Editing an antibody Fv against a UmuC domain-containing protein

The target was a UmuC domain-containing protein from Gammaproteobacteria, possibly a single domain of it.

Target sequence: MNAFFCSIEQMDHPEWQGKPVGVTNGATGTCIITCSYEARAWGVCTGMRVNRAREICPGFTQIASRPERYAEVSANIMDALLAITPDLEVFSVDEAFLARIIHKKGRTSFNQLI

Starting Fv, with heavy (HC) and light (LC) chains each numbered sequentially: VH: EVQLVQSGRGLVRPGGSLRLSCAASGFTFSKYAMSWVRQGPGMGLEWVSTISDNSYFIYYVDSVKGRFTISRDNSKDTLFLHMTSLRAEDTAVYYCAKLKEFFYFQYYIDSWGQGTLVTVSS VL: DIVMTQSPSTLSASVGDRVTITCRASQSIHSYLAWYQQKPGKAPKLLMYKASNLHTGVPSRFSGSGSGTEFTLTISSLQTDDFATYYCQKMLGYSLTFGPGTKVEIK

Predicted starting complex, target first:
């Protein structure tokens, strides 16, 4: 899971855009599932404990994962892609591509993803 | 051939603990999310828990949160369910389930274990 | 939380009948629905995924349709092997919520 979860959280919460954030398995989870590019610049990575991330990354924010929201966004993206190209094969869409779609949608509409 | 072979203890008193195991073969275990699904006597199927391929995503049905712990050992191709504070309503056949992902976060079960009966009674 | 329901809960039918089972979701799940068959004393087995895709080895008399909140499983000509309980399952997300089941009995 590249940046997909963090992209969704930053889309839904503009105050976290450009900020070092990490998604955990719930509000009290201690293991970082994925983190924003801003957090990665400080050395935060998947599998790191939240306490360690707070030590090395000023302003690091823990976000509880919302798997139902991520599934909803994934389904909406697939529906939109299939509406444009009905013969789209599922394996040709990766998480980095989805994160870029979400990032672009949060700033501007972008037809070349279509 | 995909096989999910379950083991574990089947009889426990209320408040007790039990650990179920599920040995996987015939596929690359570490690439697949796994679930436990249970079925009470005369009842329908109830999803219990899911664990992702790398164990970073772990989810439970509300009725078992804080009491059950799903885990996996990818070096031994084995799925576990550690159950504590067991109640009479936890009496069920517990199935190990191999998840298939259609598209990101869309899961179905393509293979099931044979089931393990867990009886919680005084 | 998305609640799954099924109708009817029990259905009596004869060999050769066309049988239709309905599954409803409390919110849209797009087309992300799976169907399972379970016989007494046995583990369930996968019939269909993503509403209408037939799993490998499942007879073509099984078909599925629907999207959004309403889905159907149809058996075009019921066979003796088809007397079982059928479950739908929400594929959307890590919580694999099941419908309560539809039991198909011999009339």
């Amino acid at each position: 899971m590249n940046a997909f979860f963090c992209s969704i959280e930053q889309m839904d919460h503009p105050e976290w855009q450009g900020k070092p954030v990490g998604v955990t398995n719930g509000a009290t989870g201690t293991c970082i599932i994925t983190c924003s590019y801003e957090a990665r610049a400080w050395g935060v990575c998947t599998g790191m404990r939240v306490n360690r991330a707070r030590e090395i990354c000023p302003g690091f924010t823990q976000i509880a994962s919302r798997p139902e929201r991520y599934a909803e966004v994934s389904a909406n993206i697939m529906d939109a892609l299939l509406a444009i190209t009905p013969d789209l094969e599922v394996f040709s869409v990766d998480e980095a591509f989805l994160a870029r779609i979400i990032h672009k949608k949060g700033r501007t509409s972008f037809n070349q993803l279509i | 051939e995909v096989q999910l072979v379950q083991s574990g203890r089947g009889l426990v008193r209320p408040g007790g603990s039990l650990r179920l195991s599920c040995a996987a073969s015939g596929f690359t275990f570490s690439k697949y999310a796994m679930s436990w699904v249970r079925q009470g006597p005369g009842m329908g199927l109830e999803w219990v828990s899911t664990i992702s391929d790398n164990s970073y995503f772990i989810y439970y049905v509300d009725s078992v949160k804080g009491r059950f712990t799903i885990s996996r050992d990818n070096s031994k191709d084995t799925l576990f369910l550690h159950m504590t504070s067991l109640r009479a309503e936890d009496t069920a056949v517990y199935y190990c389930a191999k998840l298939k992902e259609f598209f990101y976060f869309q899961y179905y079960i393509d293979s099931w274990g044979q089931g393990t009966l867990v009886t919680v009674s005084s | 939380d998305i609640v799954m329901t099924q109708s009817p809960s029990t259905l009596s039918a004869s060999v050769g009948d066309r049988v239709t089972i309905t599954c409803r979701a409390s919110q849209s799940i797009h087309s992300y629905l799976a169907w399972y068959q379970q016989k007494p004393g046995k583990a369930p087995k996968l019939l269909m995924y993503k509403a209408s895709n037939l799993h490998t080895g499942v007879p073509s008399r099984f078909s599925g349709s629907g999207s959004g909140t309403e889905f159907t499983l149809t058996i075009s000509s019921l066979q003796t092997d088809d007397f079982a309980t059928y479950y739908c399952q929400k594929m959307l997300g890590y919580s694999l919520t099941f419908g309560p089941g539809t039991k198909v009995e011999i009339k």

Nothing here was measured; every structure and every effect on binding is a prediction.

The first design, HC Y104K + F105M, was predicted to bind more tightly than the starting Fv. In CDR-H3, HC Tyr104 had reached the target's Val93, Asp94, Glu95 and Leu98; lysine kept only the backbone hydrogen bond to Ser74. HC Met105 held on to target Phe5, Tyr70 and Ala71, trading Met1 and Phe4 for Pro67. Flexible side chains may fit here better than rings, though the contacts alone did not explain the gain. Both edits entered the parent sequence.

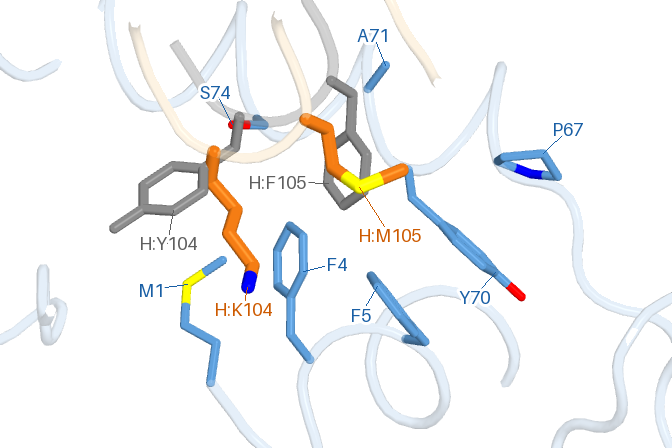
HC Y104K + F105M near target Phe5, Tyr70 and Ser74, with old side chains gray, new ones orange and target residues blue. Each close-up shows one of several predicted models, with close polar atoms joined by dashes; only those that persist from model to model count as bonds in the text.

With LC L92Y + G93Y, computed binding went down. These CDR-L3 tyrosines spread from target Ala71 to Pro67, Glu68, Glu72 and Ala75. Across the interface, HC Tyr59 lost its hydrogen bond to target Ser65, and a backbone bond to Asn25 passed from HC Ile58 to HC Tyr56. The added bulk may have nudged the Fv out of position.

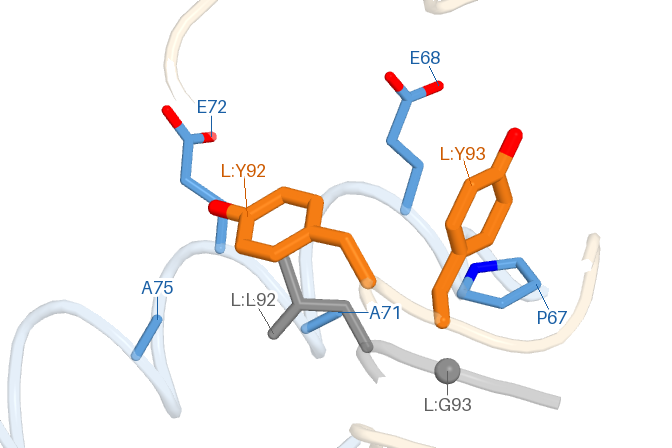
LC L92Y + G93Y beside target Pro67, Glu68, Ala71, Glu72 and Ala75.

HC Y56L + LC S28Y left predicted binding about the same. In CDR-H2, leucine kept the tyrosine's contact with target Ile33 but lost Cys31 and Thr46. LC Ser28 had only grazed target Glu72, and its replacement found no lasting partner. Neither position seemed decisive, and the parent sequence stayed.

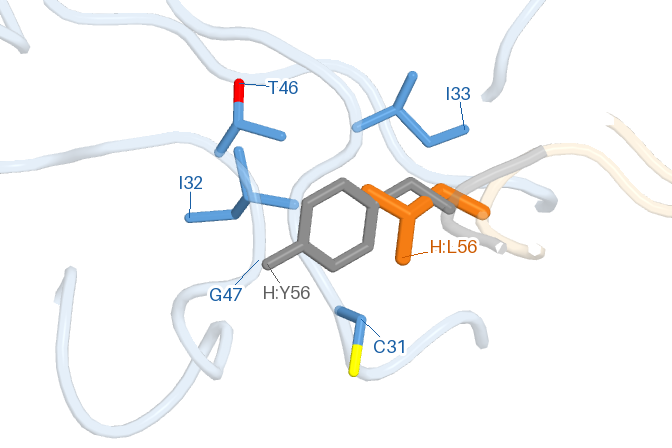
HC Y56L near target Cys31, Ile33 and Thr46.

HC F103L + LC L92T was predicted to weaken binding. HC Phe103 had rested against target Ser74 and Met78, while leucine reached only Met78. LC Thr92 merely brushed target Glu68 and Ala71, where leucine had sat against Ala71. Both edits removed hydrophobic surface, so either could have been responsible.

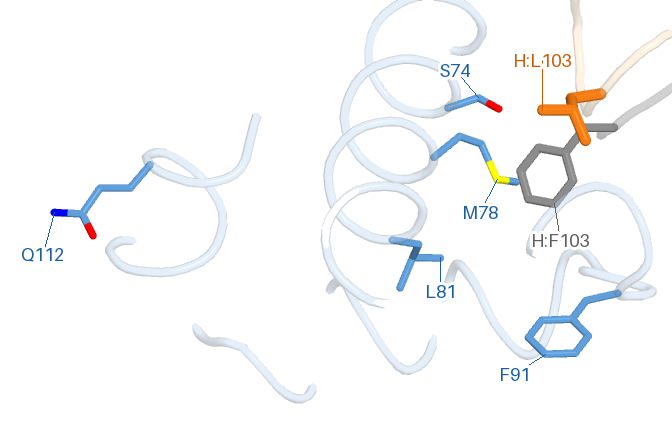
HC F103L near target Ser74, Met78 and Leu81.

Computed binding fell sharply with HC F103N + K104V + LC G93F. The small, polar HC Asn103 hardly met target Ser74 and Met78. HC Val104 kept the backbone bond to target Ser74 and added Phe4, Glu95 and Leu98, while LC Phe93 covered Pro67, Glu68 and Ala71. As with tyrosine at LC 93, the bond to target Ser65 vanished. Losing the HC 103 ring was a plausible cause, but not an isolated one.

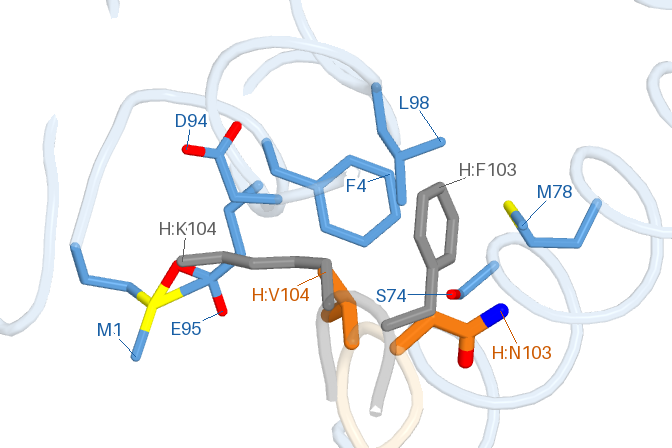
HC F103N + K104V among target Phe4, Ser74, Met78, Glu95 and Leu98.

The single edit LC Y32L was predicted to strengthen binding. In CDR-L1, tyrosine had lain against target Ala75, whereas leucine met Met78. HC Phe102 also gained target Met78, and HC Phe103 gained Ile77 and Leu81. The smaller residue probably let CDR-H3 settle onto this hydrophobic helical face, outweighing lost hydrogen bonds from HC Tyr59 to target Ser65 and from HC Gln106 to the Ala71 backbone. The edit was carried forward.

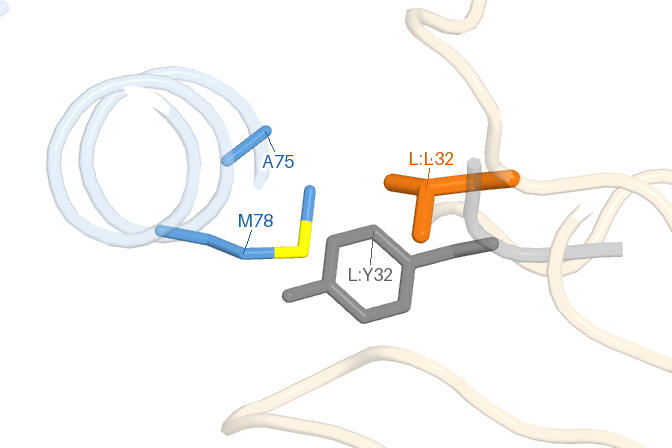
LC Y32L beside target Ala75 and Met78.

The design with HC Y56F + F103I + Q106N was predicted to bind more weakly than this new parent sequence. HC Phe56 preserved the tyrosine's packing. HC Phe103, however, had been touching target Ser74, Ile77, Met78, Leu81, Leu88, Val93 and Leu98, and isoleucine retained only Met78. The shorter HC Asn106 also let go of Met78. Lost hydrophobic packing was the likeliest explanation.

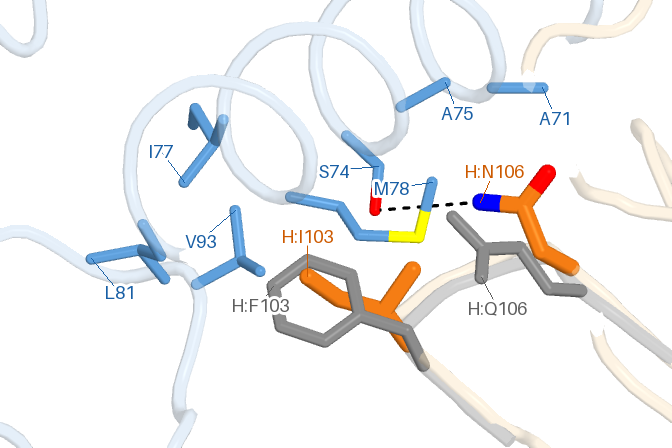
HC F103I + Q106N near target Ala71, Ser74, Ile77, Met78 and Leu81.

HC Y56F + F103M + M105L made little difference to computed binding and was not kept. HC Met103 still reached target Met78, Val93 and Leu98, suggesting that a long, flexible hydrophobe can partly replace the ring. HC Leu105 kept target Tyr70 and Ala71 but lost Phe5 and Pro67. New hydrogen bonds, from HC Phe56's backbone to target Asn25 and from HC Gln106 to Ser74, may have offset the losses.

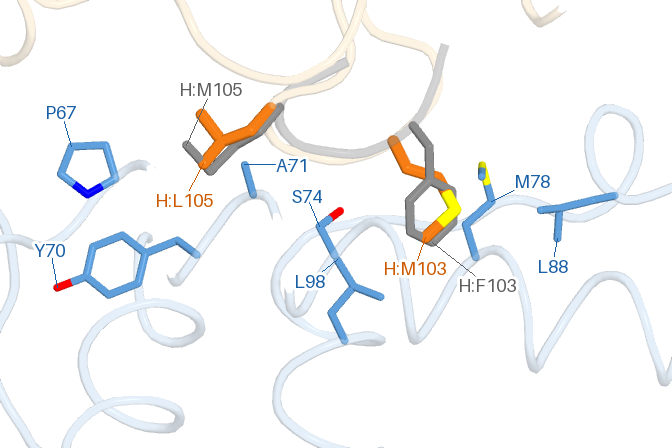
HC F103M + M105L near target Tyr70, Ala71, Met78 and Leu98.

Predicted binding was essentially unchanged by HC I58V. Both isoleucine and valine only skimmed the target's loop residue Asn25, so trimming this side chain apparently cost little. The parent sequence kept isoleucine.

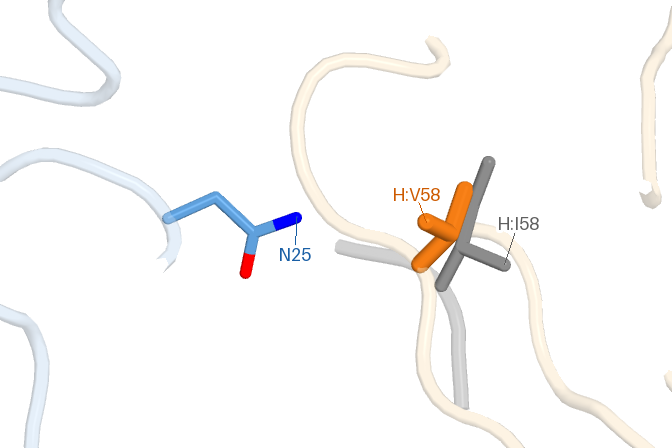
HC I58V beside target Asn25.

With HC Q106L + LC Y94G + S95P, computed binding went up. HC Gln106 had leaned on target Met78; leucine added Ala71 and Ala75, a nonpolar surface well suited to it. LC Tyr94 and Ser95 had lacked stable contacts, but glycine now came near target Pro67 and Glu68, and proline lay against Glu68. That pair may have reshaped CDR-L3, although no edit could be credited alone. All three joined the parent sequence.

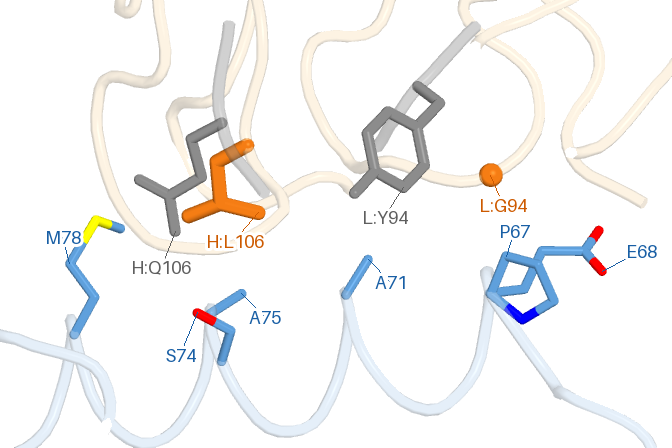
HC Q106L + LC Y94G near target Pro67, Glu68, Ala71, Ala75 and Met78.

On its own, HC F103L was predicted to weaken binding. Leucine kept target Ser74, Ile77 and Leu98 and picked up Phe4, but lost Met78, Leu81 and Val93. HC Phe102 gained target Ile77, Leu81 and Phe91, while CDR-H2 lost its backbone bonds to Asn25. This isolated the value of HC Phe103: being hydrophobic was apparently not enough without the reach to span the patch.

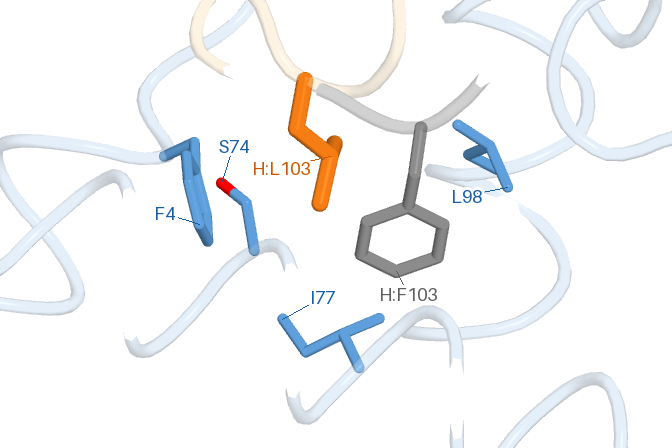
HC F103L near target Phe4, Ser74, Ile77 and Leu98, with the old binder laid onto the new pose.

HC F57I + Y59R + F103N was predicted to bind far more weakly, and its placement was too uncertain to assign new contacts. In the parent sequence, HC Phe57 had covered target Phe5, Ile33 and Pro67, HC Tyr59 had met Pro67, and HC Phe103 had occupied the patch around Met78. Removing three rings, two for polar side chains, probably undermined both heavy-chain loops.

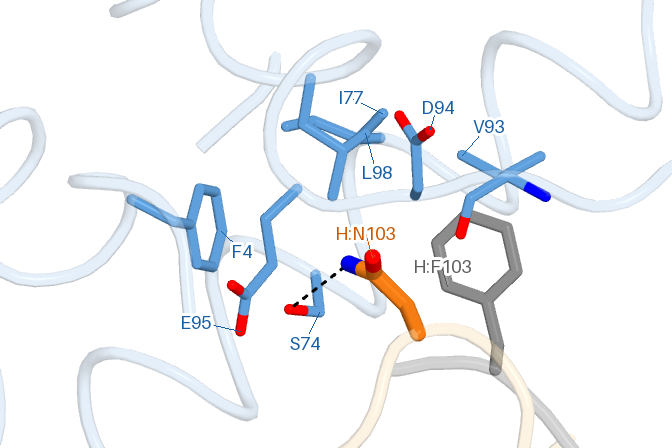
HC F103N with target Ser74, Ile77, Val93 and Leu98.

Computed binding dropped with HC Y59W. Tryptophan lay against target Pro67 just as tyrosine had, but HC Ile58 lost its backbone bond to target Asn25 and HC Leu106 lost Ala71. The larger ring seemed to shift its surroundings without finding a new partner.

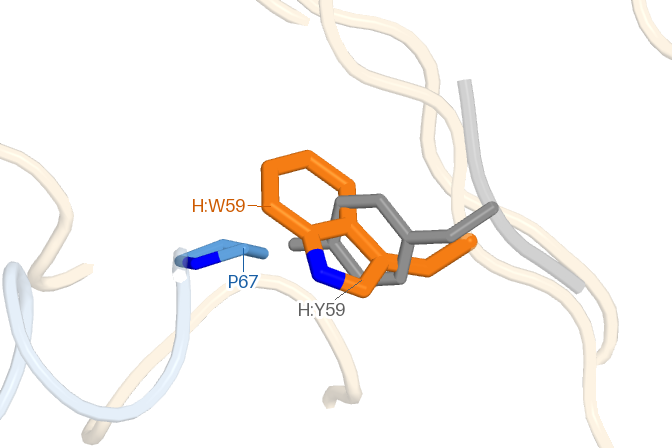
HC Y59W beside target Pro67, with the old binder laid onto the new pose.

HC I58H neither raised nor lowered predicted binding appreciably. Histidine kept the backbone bond to target Asn25 and added packing and a side-chain hydrogen bond there. Such a bond may only repay the cost of displacing water, and the edit was not retained.

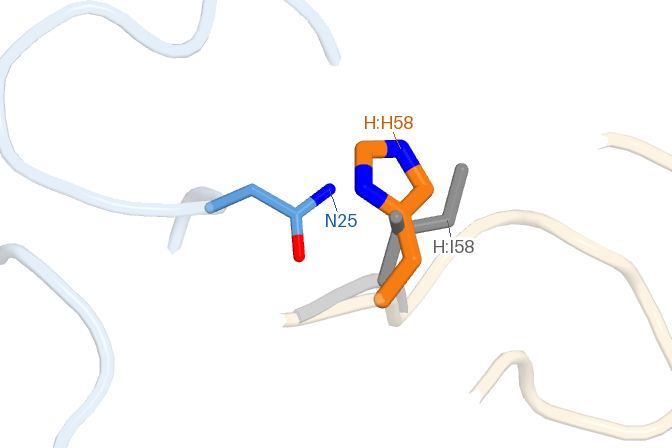
HC I58H beside target Asn25.

HC K104F + LC L92F + G94A was predicted to weaken binding greatly. By now HC Lys104 lay along target Phe4, Phe5 and Leu98 and formed a salt bridge with Glu95. Phenylalanine kept the packing and the backbone bond to Ser74, but could not pair with the acid. LC Phe92 added target Glu72, and LC Ala94 met Pro67. The lost charge or a crowded CDR-L3 could explain the fall, which came despite a new salt bridge from LC Lys90 to target Glu68.

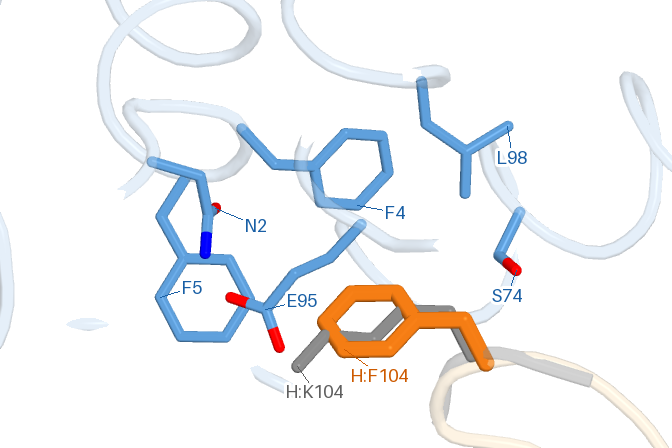
HC K104F among target Phe4, Phe5, Ser74, Glu95 and Leu98.

For HC I58T, computed binding held roughly steady, and the parent sequence stayed. Threonine preserved the backbone bond to target Asn25 and added a side-chain hydrogen bond. Together with valine and histidine, this suggested that side-chain identity mattered little here.

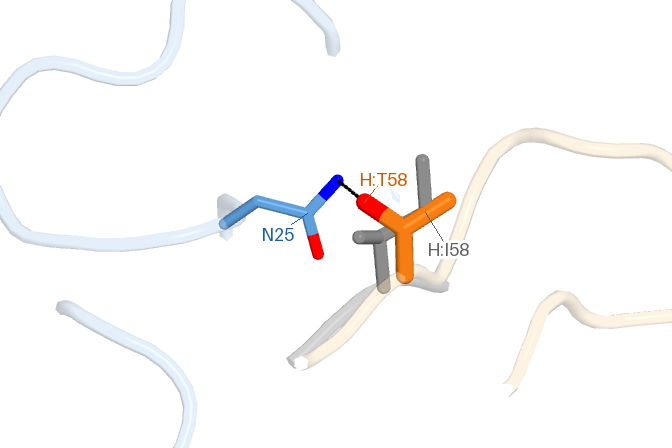
HC I58T beside target Asn25.

The best design overall carried HC Y104K + F105M + Q106L and LC Y32L + Y94G + S95P. It was predicted to bind far more tightly than the starting Fv, with a confidently modelled interface.

Final sequence: VH: EVQLVQSGRGLVRPGGSLRLSCAASGFTFSKYAMSWVRQGPGMGLEWVSTISDNSYFIYYVDSVKGRFTISRDNSKDTLFLHMTSLRAEDTAVYYCAKLKEFFKMLYYIDSWGQGTLVTVSS VL: DIVMTQSPSTLSASVGDRVTITCRASQSIHSLLAWYQQKPGKAPKLLMYKASNLHTGVPSRFSGSGSGTEFTLTISSLQTDDFATYYCQKMLGGPLTFGPGTKVEIK

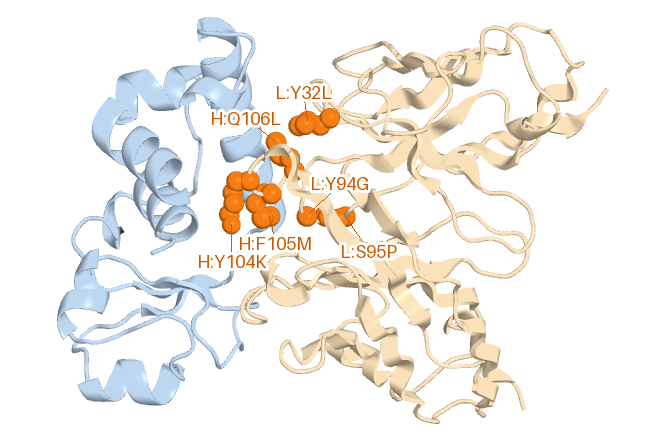
The whole final complex, with the target pale blue, the binder pale orange and side chains that differ from the start as orange spheres.

The predictions favored hydrophobic coverage of the target's helical face from Ala71 to Leu81. HC 103 needed a large nonpolar side chain, preferably phenylalanine, reaching target Ile77, Met78, Leu81, Val93 and Leu98; methionine was tolerated in combination. Leucine at LC 32 suited target Met78. Among edits made in groups, the favored arrangement had HC Leu106 over target Ala71 and Ala75, HC Met105 against Phe5 and Tyr70, HC Lys104 paired with Glu95, and LC Gly94 and Pro95 near Glu68. In CDR-H2, HC Phe57 and Tyr59 covered target Pro67, while HC 56 and 58 accepted some variation.

The predictions argued against shorter or polar residues at HC 103 and tryptophan at HC 59. Less certainly, because these changes never came alone, they disfavored replacing HC Lys104 with a hydrophobe or putting aromatic rings at LC 92 and 93. Extra hydrogen bonds to target Asn25 brought no clear predicted benefit.